Substitutions in a minibinder against a MaoC-like domain-containing protein

A phenylalanine on a surface loop marks the site studied here, on a MaoC-like domain-containing protein from Chloroflexota. The site is mostly loop, with leucines and a proline set among basic residues. All structures are computed, as is every judgment that a substitution strengthens, weakens or maintains binding; nothing is measured.

Target sequence: MEYLEDQEEKRIQALEPGDKFTTRWGTMSEGMIDSFVRLLGLDHPLFLSDEYAKKLGFKSRVSTGILTFGYMMGLLYKAGLLRDGIYMGTDKCTHRLPVFPGDMIRGEIELLDKRVTSKGDRIVVHYHWQVRNQNDEIVSDGINTCMFPATW

Starting 70-residue minibinder: MDWLEEMVDDSKMLAKKLKENNPNASPEEIADMVLVFVAFEMGMPPSALFEMMKDDKERFVELIEKVLKE

Modelled complex:
């Protein structure tokens, strides 16, 4: 089991520009939302009360887009794609649709470019990412910059 | 595309889903619901976003109405 879980050929350094990768599904649970909202002090009733959210026209309380992004990064990490990487930032993170408790999400990425640093010891990548829900709808997207060891 | 048109484009699927869930809602009501979501994602109170938008609100509602007719 341990050996099969370490599939290093899935690392982003092994991809070329234009290559795509899709994570497994993750479930956005009630407890995950509660824990995240309380940890960060995001006590707005939209995240905590179905009654409040329904009065505003939503189906139920909603997750924050920050949690959606963080969960997507965790799914990429679990897949081994981001192993040994240094996250440098995100350009243009757009949250398009709410994620509700019980929804399932997955990440889809496309490698945009990959360059070796002048010293030759690191690779800098840009990748486009999309988070999709169980209805195959884009809920969030953006572009990440990450740096990786050139030897892996 | 200007800032307001970009925000509408980013929100067009949300607007359509809000209309489906609230079929009797006016375009202004749908626009308000969209702005609540946008404020949530910006980490600001909805009242603050509504104040920021006060001079642009009528145009925003018109753009939302156009999206809902597509």
């Amino acid at each position: 089991m341990e050996y099969l879980e370490d599939q290093e050929e899935k690392r982003i350094q092994a991809l070329e520009p234009g290559d795509k990768f899709t994570t497994r599904w993750g479930t956005m649970s009630e407890g995950m939302i509660d824990s995240f909202v309380r940890l960060l002090g995001l006590d707005h009733p939209l995240f905590l009360s179905d009654e409040y959210a329904k009065k505003l026209g939503f189906k139920s309380r909603v997750s924050t887009g920050i949690l959606t992004f963080g969960y997507m990064m965790g799914l990429l990490y679990k897949a081994g794609l981001l192993r040994d990487g240094i996250y440098m930032g995100t350009d243009k993170c757009t949250h398009r649709l709410p994620v509700f408790p019980g929804d399932m999400i997955r990440g889809e990425i496309e490698l945009l470019d990959k360059r070796v640093t002048s010293k030759g010891d690191r690779i800098v990548v840009h990748y486009h990412w999309q988070v999709r829900n169980q209805n195959d709808e884009i809920v969030s997207d953006g572009i990440n910059t990450c740096m990786f060891p050139a030897t892996w | 595309m200007d800032w307001l048109e970009e925000m509408v484009d980013d929100s067009k699927m949300l607007a359509k889903k809000l209309k489906e869930n609230n079929p009797n809602a006016s375009p202004e009501e749908i626009a308000d619901m969209v702005l609540v979501f946008v404020a949530f994602e910006m980490g600001m109170p909805p009242s603050a976003l509504f104040e920021m938008m006060k001079d642009d609100k009528e145009r925003f509602v018109e753009l939302i109405e156009k999206v809902l007719k597509e």

On the binder's first helix, Glu6, Asp10 and Lys17 form salt bridges with target Lys92, Arg96 and Glu137, respectively, while Leu14 and Leu18 supply nonpolar contacts. Binder Asn21 and Asn22 hydrogen bond to the backbone of target Gly57, and the binder's second helix presents Met33, Phe37, Phe40 and Glu41. Each trial alters the working design, the best binder so far, and is compared with it.

Trial 1 changes lysine 17 to tyrosine, and predicted binding is about the same. The ring lies against target Phe58, Pro98 and Phe100, and the tyrosine hydrogen bonds to the backbone of target Lys59. These gains may only offset the lost salt bridge to target Glu137, and the starting design is retained.

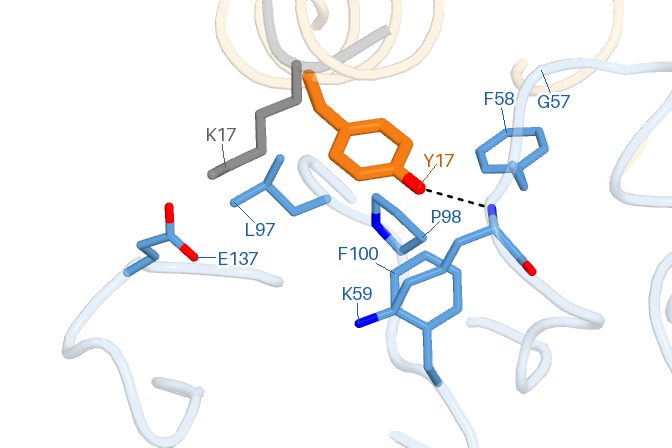
Lysine 17 to tyrosine, with the old side chain gray, the new one orange and target residues, including Phe58, Pro98 and Glu137, blue. Each close-up shows one of several predicted models, with close polar atoms joined by dashes; the discussion ignores those that don't recur across predictions.

Trial 2 combines leucine 14 to glycine with methionine 33 to leucine, and predicted affinity is far lower. Originally Leu14 rests on target Leu97 and Pro98, and Met33 on target Leu56 and Gly57; the variant cannot be placed reliably. Glycine removes a side chain and may destabilize the helix, but neither substitution is isolated.

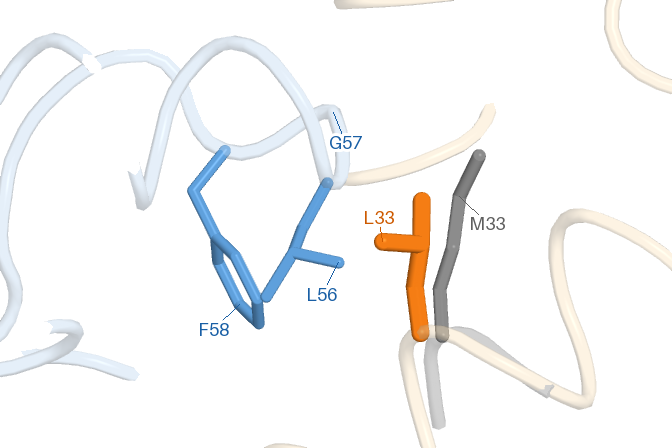
Methionine 33 to leucine, beside target Leu56, Gly57 and Phe58.

With methionine 13 to glutamate and phenylalanine 37 to glutamine, the trial 3 variant is expected to be a much weaker binder. No dependable complex emerges. Met13, on the first helix, only grazes target Leu97, whereas Phe37 contacts target Phe58, His95, Leu97 and Pro98, so losing the ring is the likelier cause.

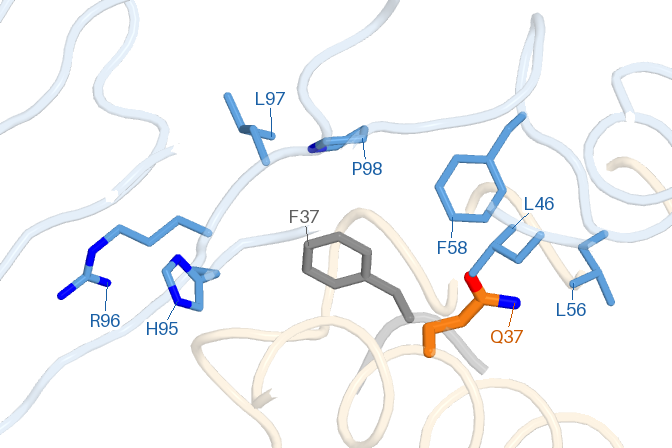
Phenylalanine 37 to glutamine, with target Phe58, His95, Leu97 and Pro98.

Trial 4 changes leucine 14 to asparagine, glutamate 41 to methionine and glutamate 65 to aspartate, leaving predicted affinity essentially unchanged. Asn14 only brushes the surface that leucine covered. Met41 stays against target His95 but lacks glutamate's hydrogen bond to the backbone of target Gly65, and position 65, on the binder's third helix, makes no lasting contact. Binder Glu6 also loses its salt bridge. The contacts do not explain why these losses are tolerated, and none of the substitutions is kept.

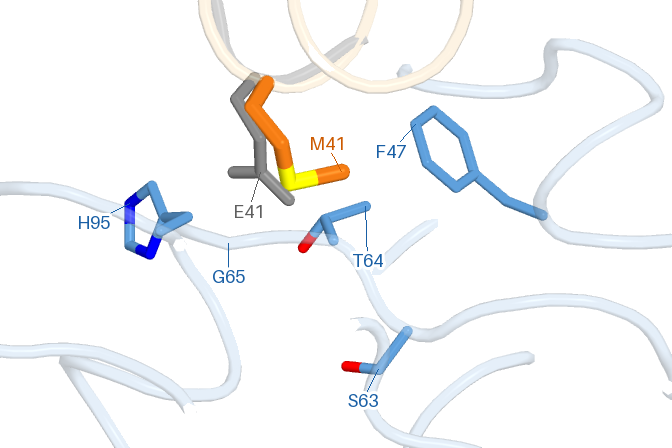
Glutamate 41 to methionine, near target Thr64, Gly65 and His95.

In trial 5, glutamate 41 to proline makes predicted binding far weaker, with no reliable placement on the target. Proline lacks glutamate's reach toward target Gly65 and His95, and it probably distorts the second helix as well.

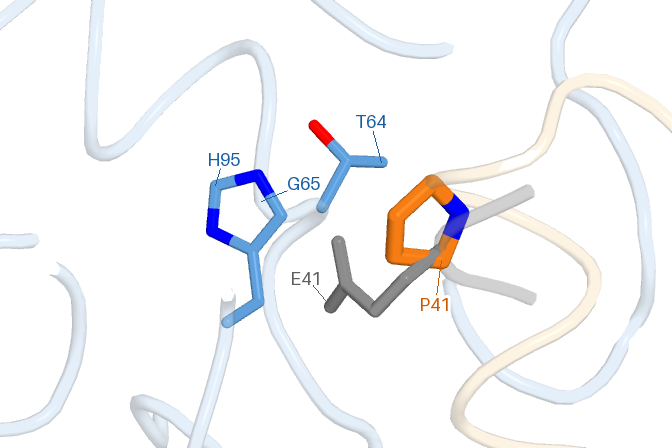
Glutamate 41 to proline, with target Thr64, Gly65 and His95.

Trial 6 changes methionine 33 to phenylalanine, and predicted affinity is higher. The ring meets the same target residues, Leu56 and Gly57, while binder Leu18 gains contact with that glycine and binder Glu6 loses its salt bridge. A flat, rigid side chain may cover this surface better than flexible methionine. Phe33 enters the working design.

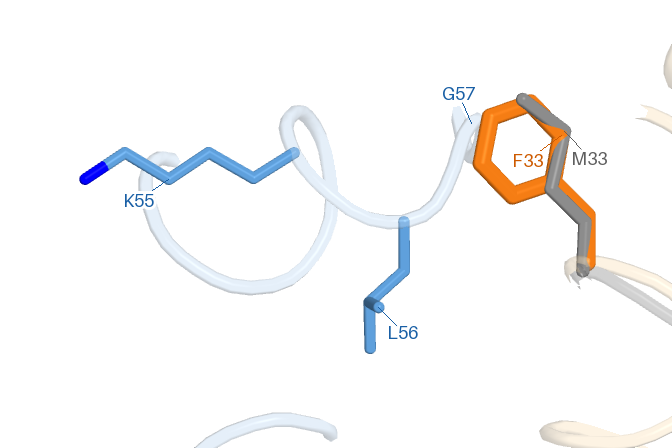
Methionine 33 to phenylalanine, beside target Lys55, Leu56 and Gly57.

Asparagine 21 to lysine, in trial 7, gives far lower predicted affinity. The asparagine hydrogen bonds to the backbone of target Gly57, and the lysine variant has no trustworthy bound structure. Besides removing that amide, the substitution puts a positive charge near target Lys59, which may repel it.

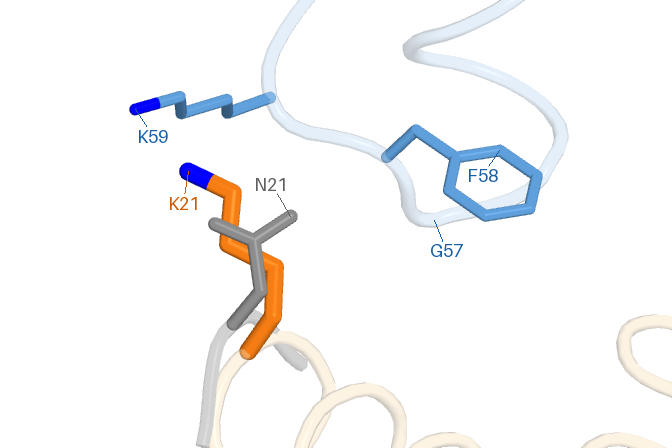
Asparagine 21 to lysine, near target Gly57, Phe58 and Lys59.

Trial 8 pairs aspartate 9 to tyrosine with glutamate 41 to tyrosine, and predicted binding is weaker. Asp9, on the first helix, scarcely reaches target Arg96, while Glu41 engages target Gly65 and His95. A bulky ring may fit poorly in the latter position, although the variant's placement is uncertain and either substitution could contribute.

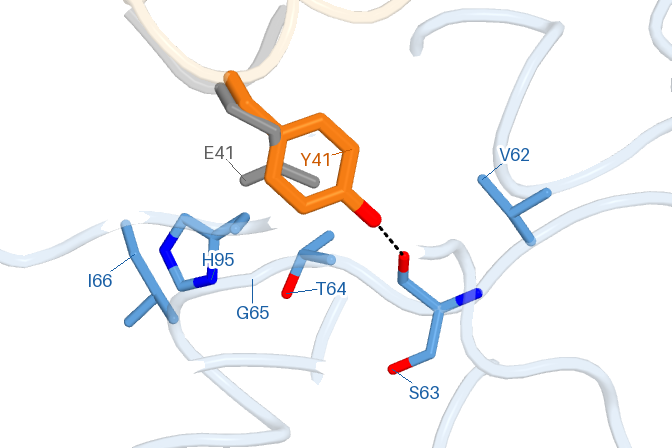
Glutamate 41 to tyrosine, with target Thr64, Gly65, Ile66 and His95.

Trial 9 changes aspartate 10 to glutamate, and the variant is expected to be a weaker binder. Contact with target Thr94 survives, but the salt bridge with target Arg96 does not. Since the charge is identical, the extra methylene probably carries the carboxylate out of position.

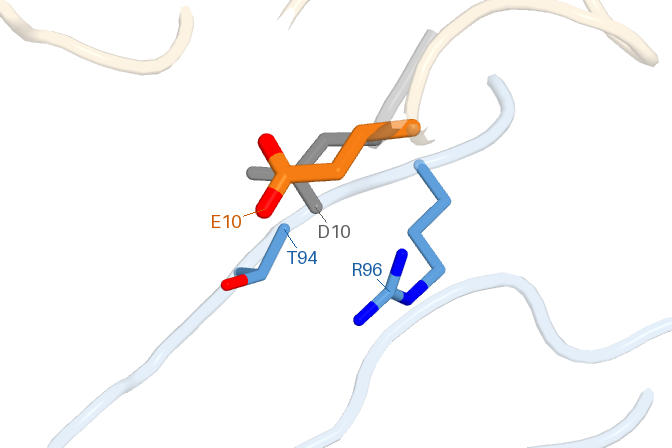
Aspartate 10 to glutamate, beside target Thr94 and Arg96.

Trial 10 repeats lysine 17 to tyrosine, now alongside Phe33, and predicted affinity is about level. Tyrosine again trades the salt bridge for ring packing and a hydrogen bond to the target backbone, while binder Leu14 loses contact with target Leu97 and Pro98. The exchange appears even, and Lys17 stays.

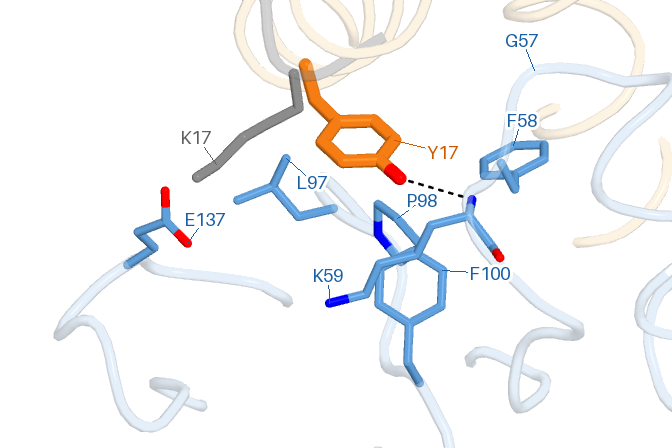
Lysine 17 to tyrosine, with target Phe58, Lys59, Pro98, Phe100 and Glu137.

In trial 11, asparagine 22 to histidine and glutamate 41 to leucine together make predicted binding much weaker. Asn22, in a binder loop, and Glu41 hydrogen bond to the target backbone at Gly57 and Gly65, respectively. Disturbing both may explain why no convincing complex forms, but their shares cannot be separated.

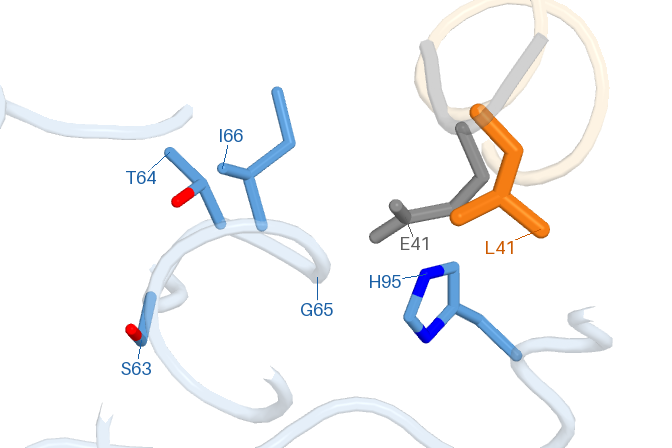
Glutamate 41 to leucine, near target Thr64, Gly65 and His95.

Trial 12 changes aspartate 9 to glutamate, phenylalanine 37 to glutamate and phenylalanine 40 to leucine, and predicted affinity is far lower. In the working design, Phe37 sits between target Phe58 and the target loop from His95 to Pro98, and Phe40 lies on target His44, Leu46 and Phe47. The variant's contacts are unresolved, but burying a charge at position 37 is a plausible cause.

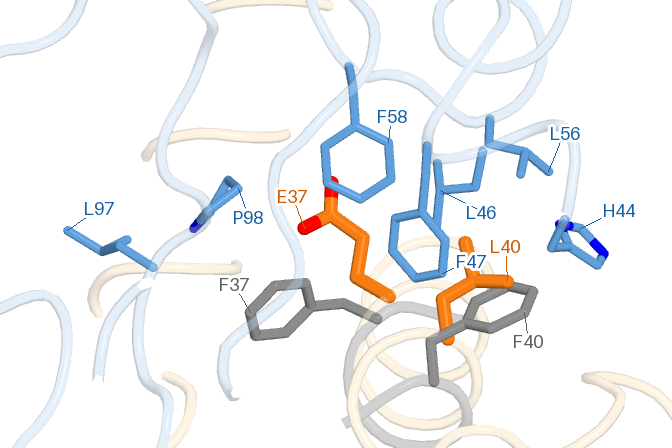
Phenylalanine 37 to glutamate and phenylalanine 40 to leucine, overlaid on the working design's pose, with target Leu46, Phe47, Phe58 and Leu97.

Glutamate 41 to glutamine, in trial 13, leaves predicted binding comparable. The amide preserves both the hydrogen bond to target Gly65 and the contact with target His95, suggesting that shape matters more here than negative charge. The working design keeps Glu41.

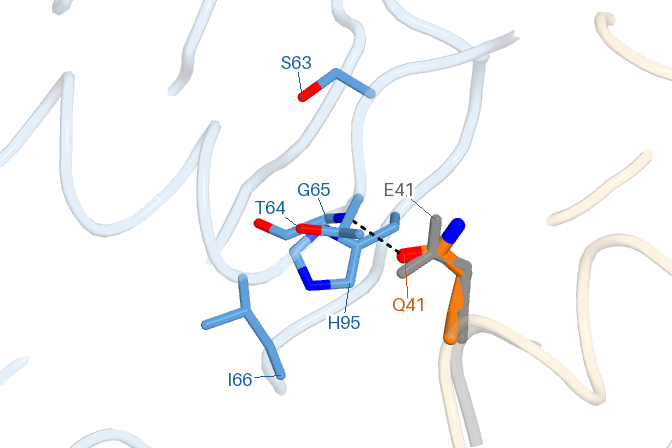
Glutamate 41 to glutamine, with target Thr64, Gly65 and His95.

Trial 14 combines lysine 17 to tyrosine, asparagine 21 to glutamate and phenylalanine 40 to isoleucine, and the variant is expected to be a stronger binder. Tyr17 makes the contacts seen earlier. Glu21 gives up the hydrogen bond to target Gly57 and lies against target Lys59, whose charge it complements, while Ile40 keeps phenylalanine's partners. Binder Leu14 shifts from target Leu97 and Pro98 to Phe58 and forms a backbone-to-backbone hydrogen bond with target Arg96. Since Tyr17 alone is neutral, the gain presumably needs at least one companion substitution. All three are carried forward.

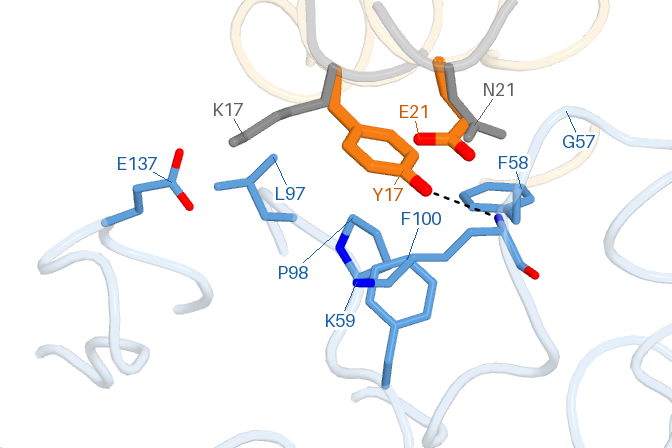
Lysine 17 to tyrosine and asparagine 21 to glutamate, with target Phe58, Lys59, Pro98 and Phe100.

Trial 15 changes aspartate 10 to glutamate, leucine 18 to valine and glutamate 41 to lysine, and predicted binding is far weaker. No bound arrangement is well supported. Glu10 is already unfavorable alone, valine may fall short of leucine's contacts with target Gly57 and Phe58, and lysine reverses the charge beside target Gly65, so all three could contribute.

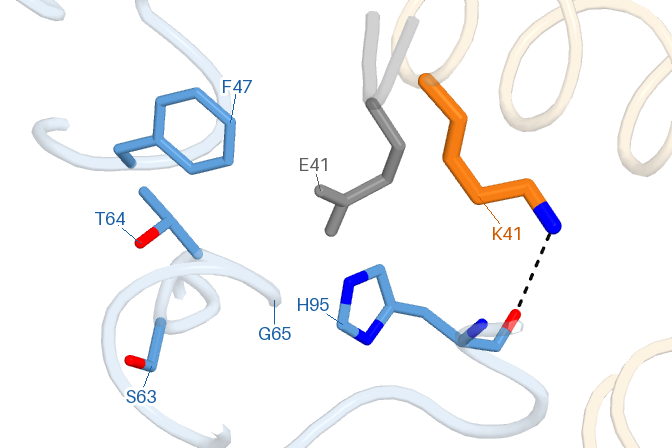
Glutamate 41 to lysine, near target Phe47, Thr64, Gly65 and His95.

In trial 16, leucine 18 to serine gives much lower predicted affinity. Leucine covers target Gly57 and Phe58, whereas the small, polar serine makes no persistent contact. Binder Leu14 and Glu21 also lose their target contacts, which suggests that Leu18 seats this whole stretch of helix.

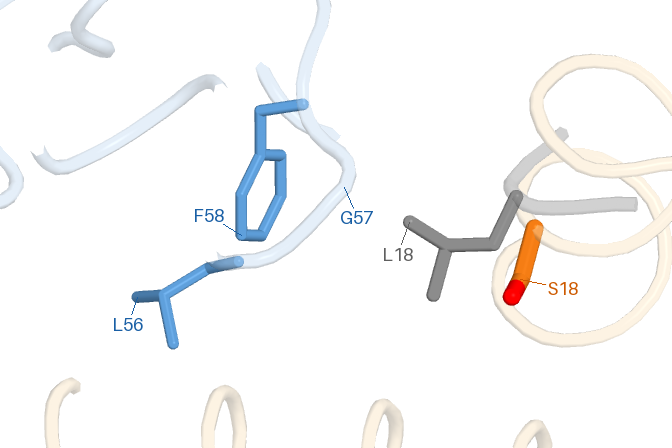
Leucine 18 to serine, beside target Leu56, Gly57 and Phe58.

Trial 17 introduces methionine 13 to leucine, phenylalanine 33 to leucine and isoleucine 40 to valine, and predicted binding is weaker. Leu13 and Val40 keep their predecessors' partners, but binder residues 33 and 18 both lose target Gly57, and Glu21 leaves target Lys59. Thinner coverage of this loop points tentatively to position 33.

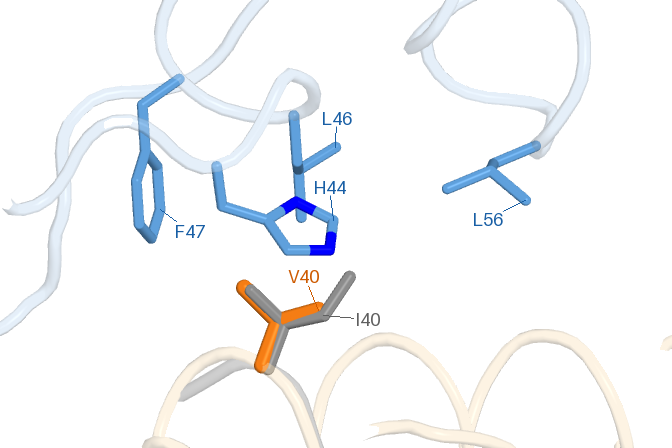
Isoleucine 40 to valine, with target His44, Leu46, Phe47 and Leu56.

Trial 18 changes valine 36 to serine on the second helix, and predicted affinity is higher. Both side chains touch target Leu56, and binder Glu41 gains contact with target Phe47. The smaller residue may let the helix settle closer, although the contacts explain the gain only partly. Ser36 joins the working design.

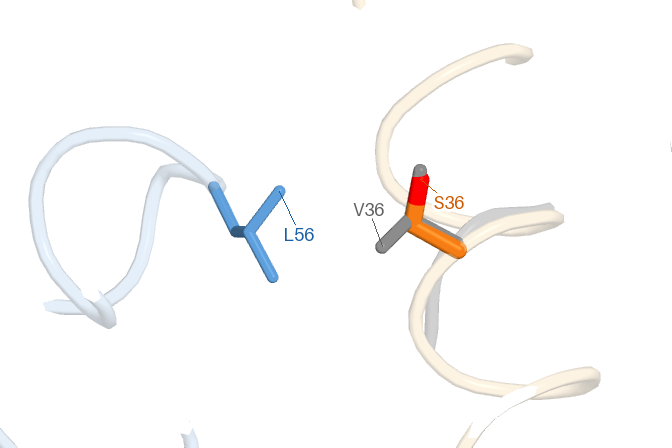
Valine 36 to serine, beside target Leu56.

Trial 19 pairs phenylalanine 37 to tyrosine with lysine 66 to glutamate, and predicted binding is stronger. Tyr37 preserves the aromatic contact with target Phe58, and position 66, on the binder's third helix, has no stable target contact before or after. The contacts do not reveal which substitution helps, though added negative charge may suit this basic site. Both are kept.

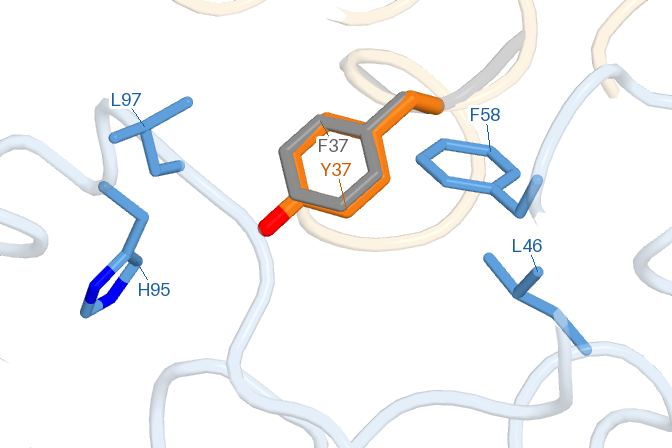
Phenylalanine 37 to tyrosine, with target Leu46, Phe58, His95 and Leu97.

The best design overall carries Tyr17, Glu21, Phe33, Ser36, Tyr37, Ile40 and Glu66. Its interface is modelled with confidence, and it is expected to be a much stronger binder than the starting design.

Final sequence: MDWLEEMVDDSKMLAKYLKEENPNASPEEIADFVLSYVAIEMGMPPSALFEMMKDDKERFVELIEEVLKE

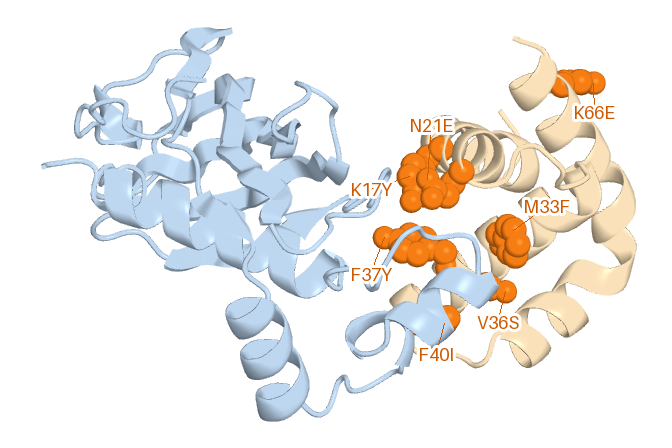
The final complex, with the target pale blue, the binder pale orange and side chains that differ from the start as orange spheres.

The predictions favor a binder that covers target Leu56, Gly57 and Phe58 with substantial nonpolar surface: leucine at binder position 18, phenylalanine at 33 and an aromatic ring at 37, with a small serine at 36. Binder Tyr17 extends this packing to target Pro98 and Phe100, though without benefit alone, and isoleucine suffices at binder position 40 against target Leu46 and Phe47.

Around this core, they favor aspartate at binder position 10 for target Arg96 and glutamate or glutamine at 41 for the backbone of target Gly65. The favored design also keeps Asn22 on target Gly57 and sets Glu21 beside target Lys59. Single substitutions argue against glutamate at binder position 10, serine at 18, lysine at 21 and proline at 41. Combined substitutions argue, less certainly, against glycine at 14, leucine at 33, glutamine or glutamate at 37, and leucine, tyrosine or lysine at 41.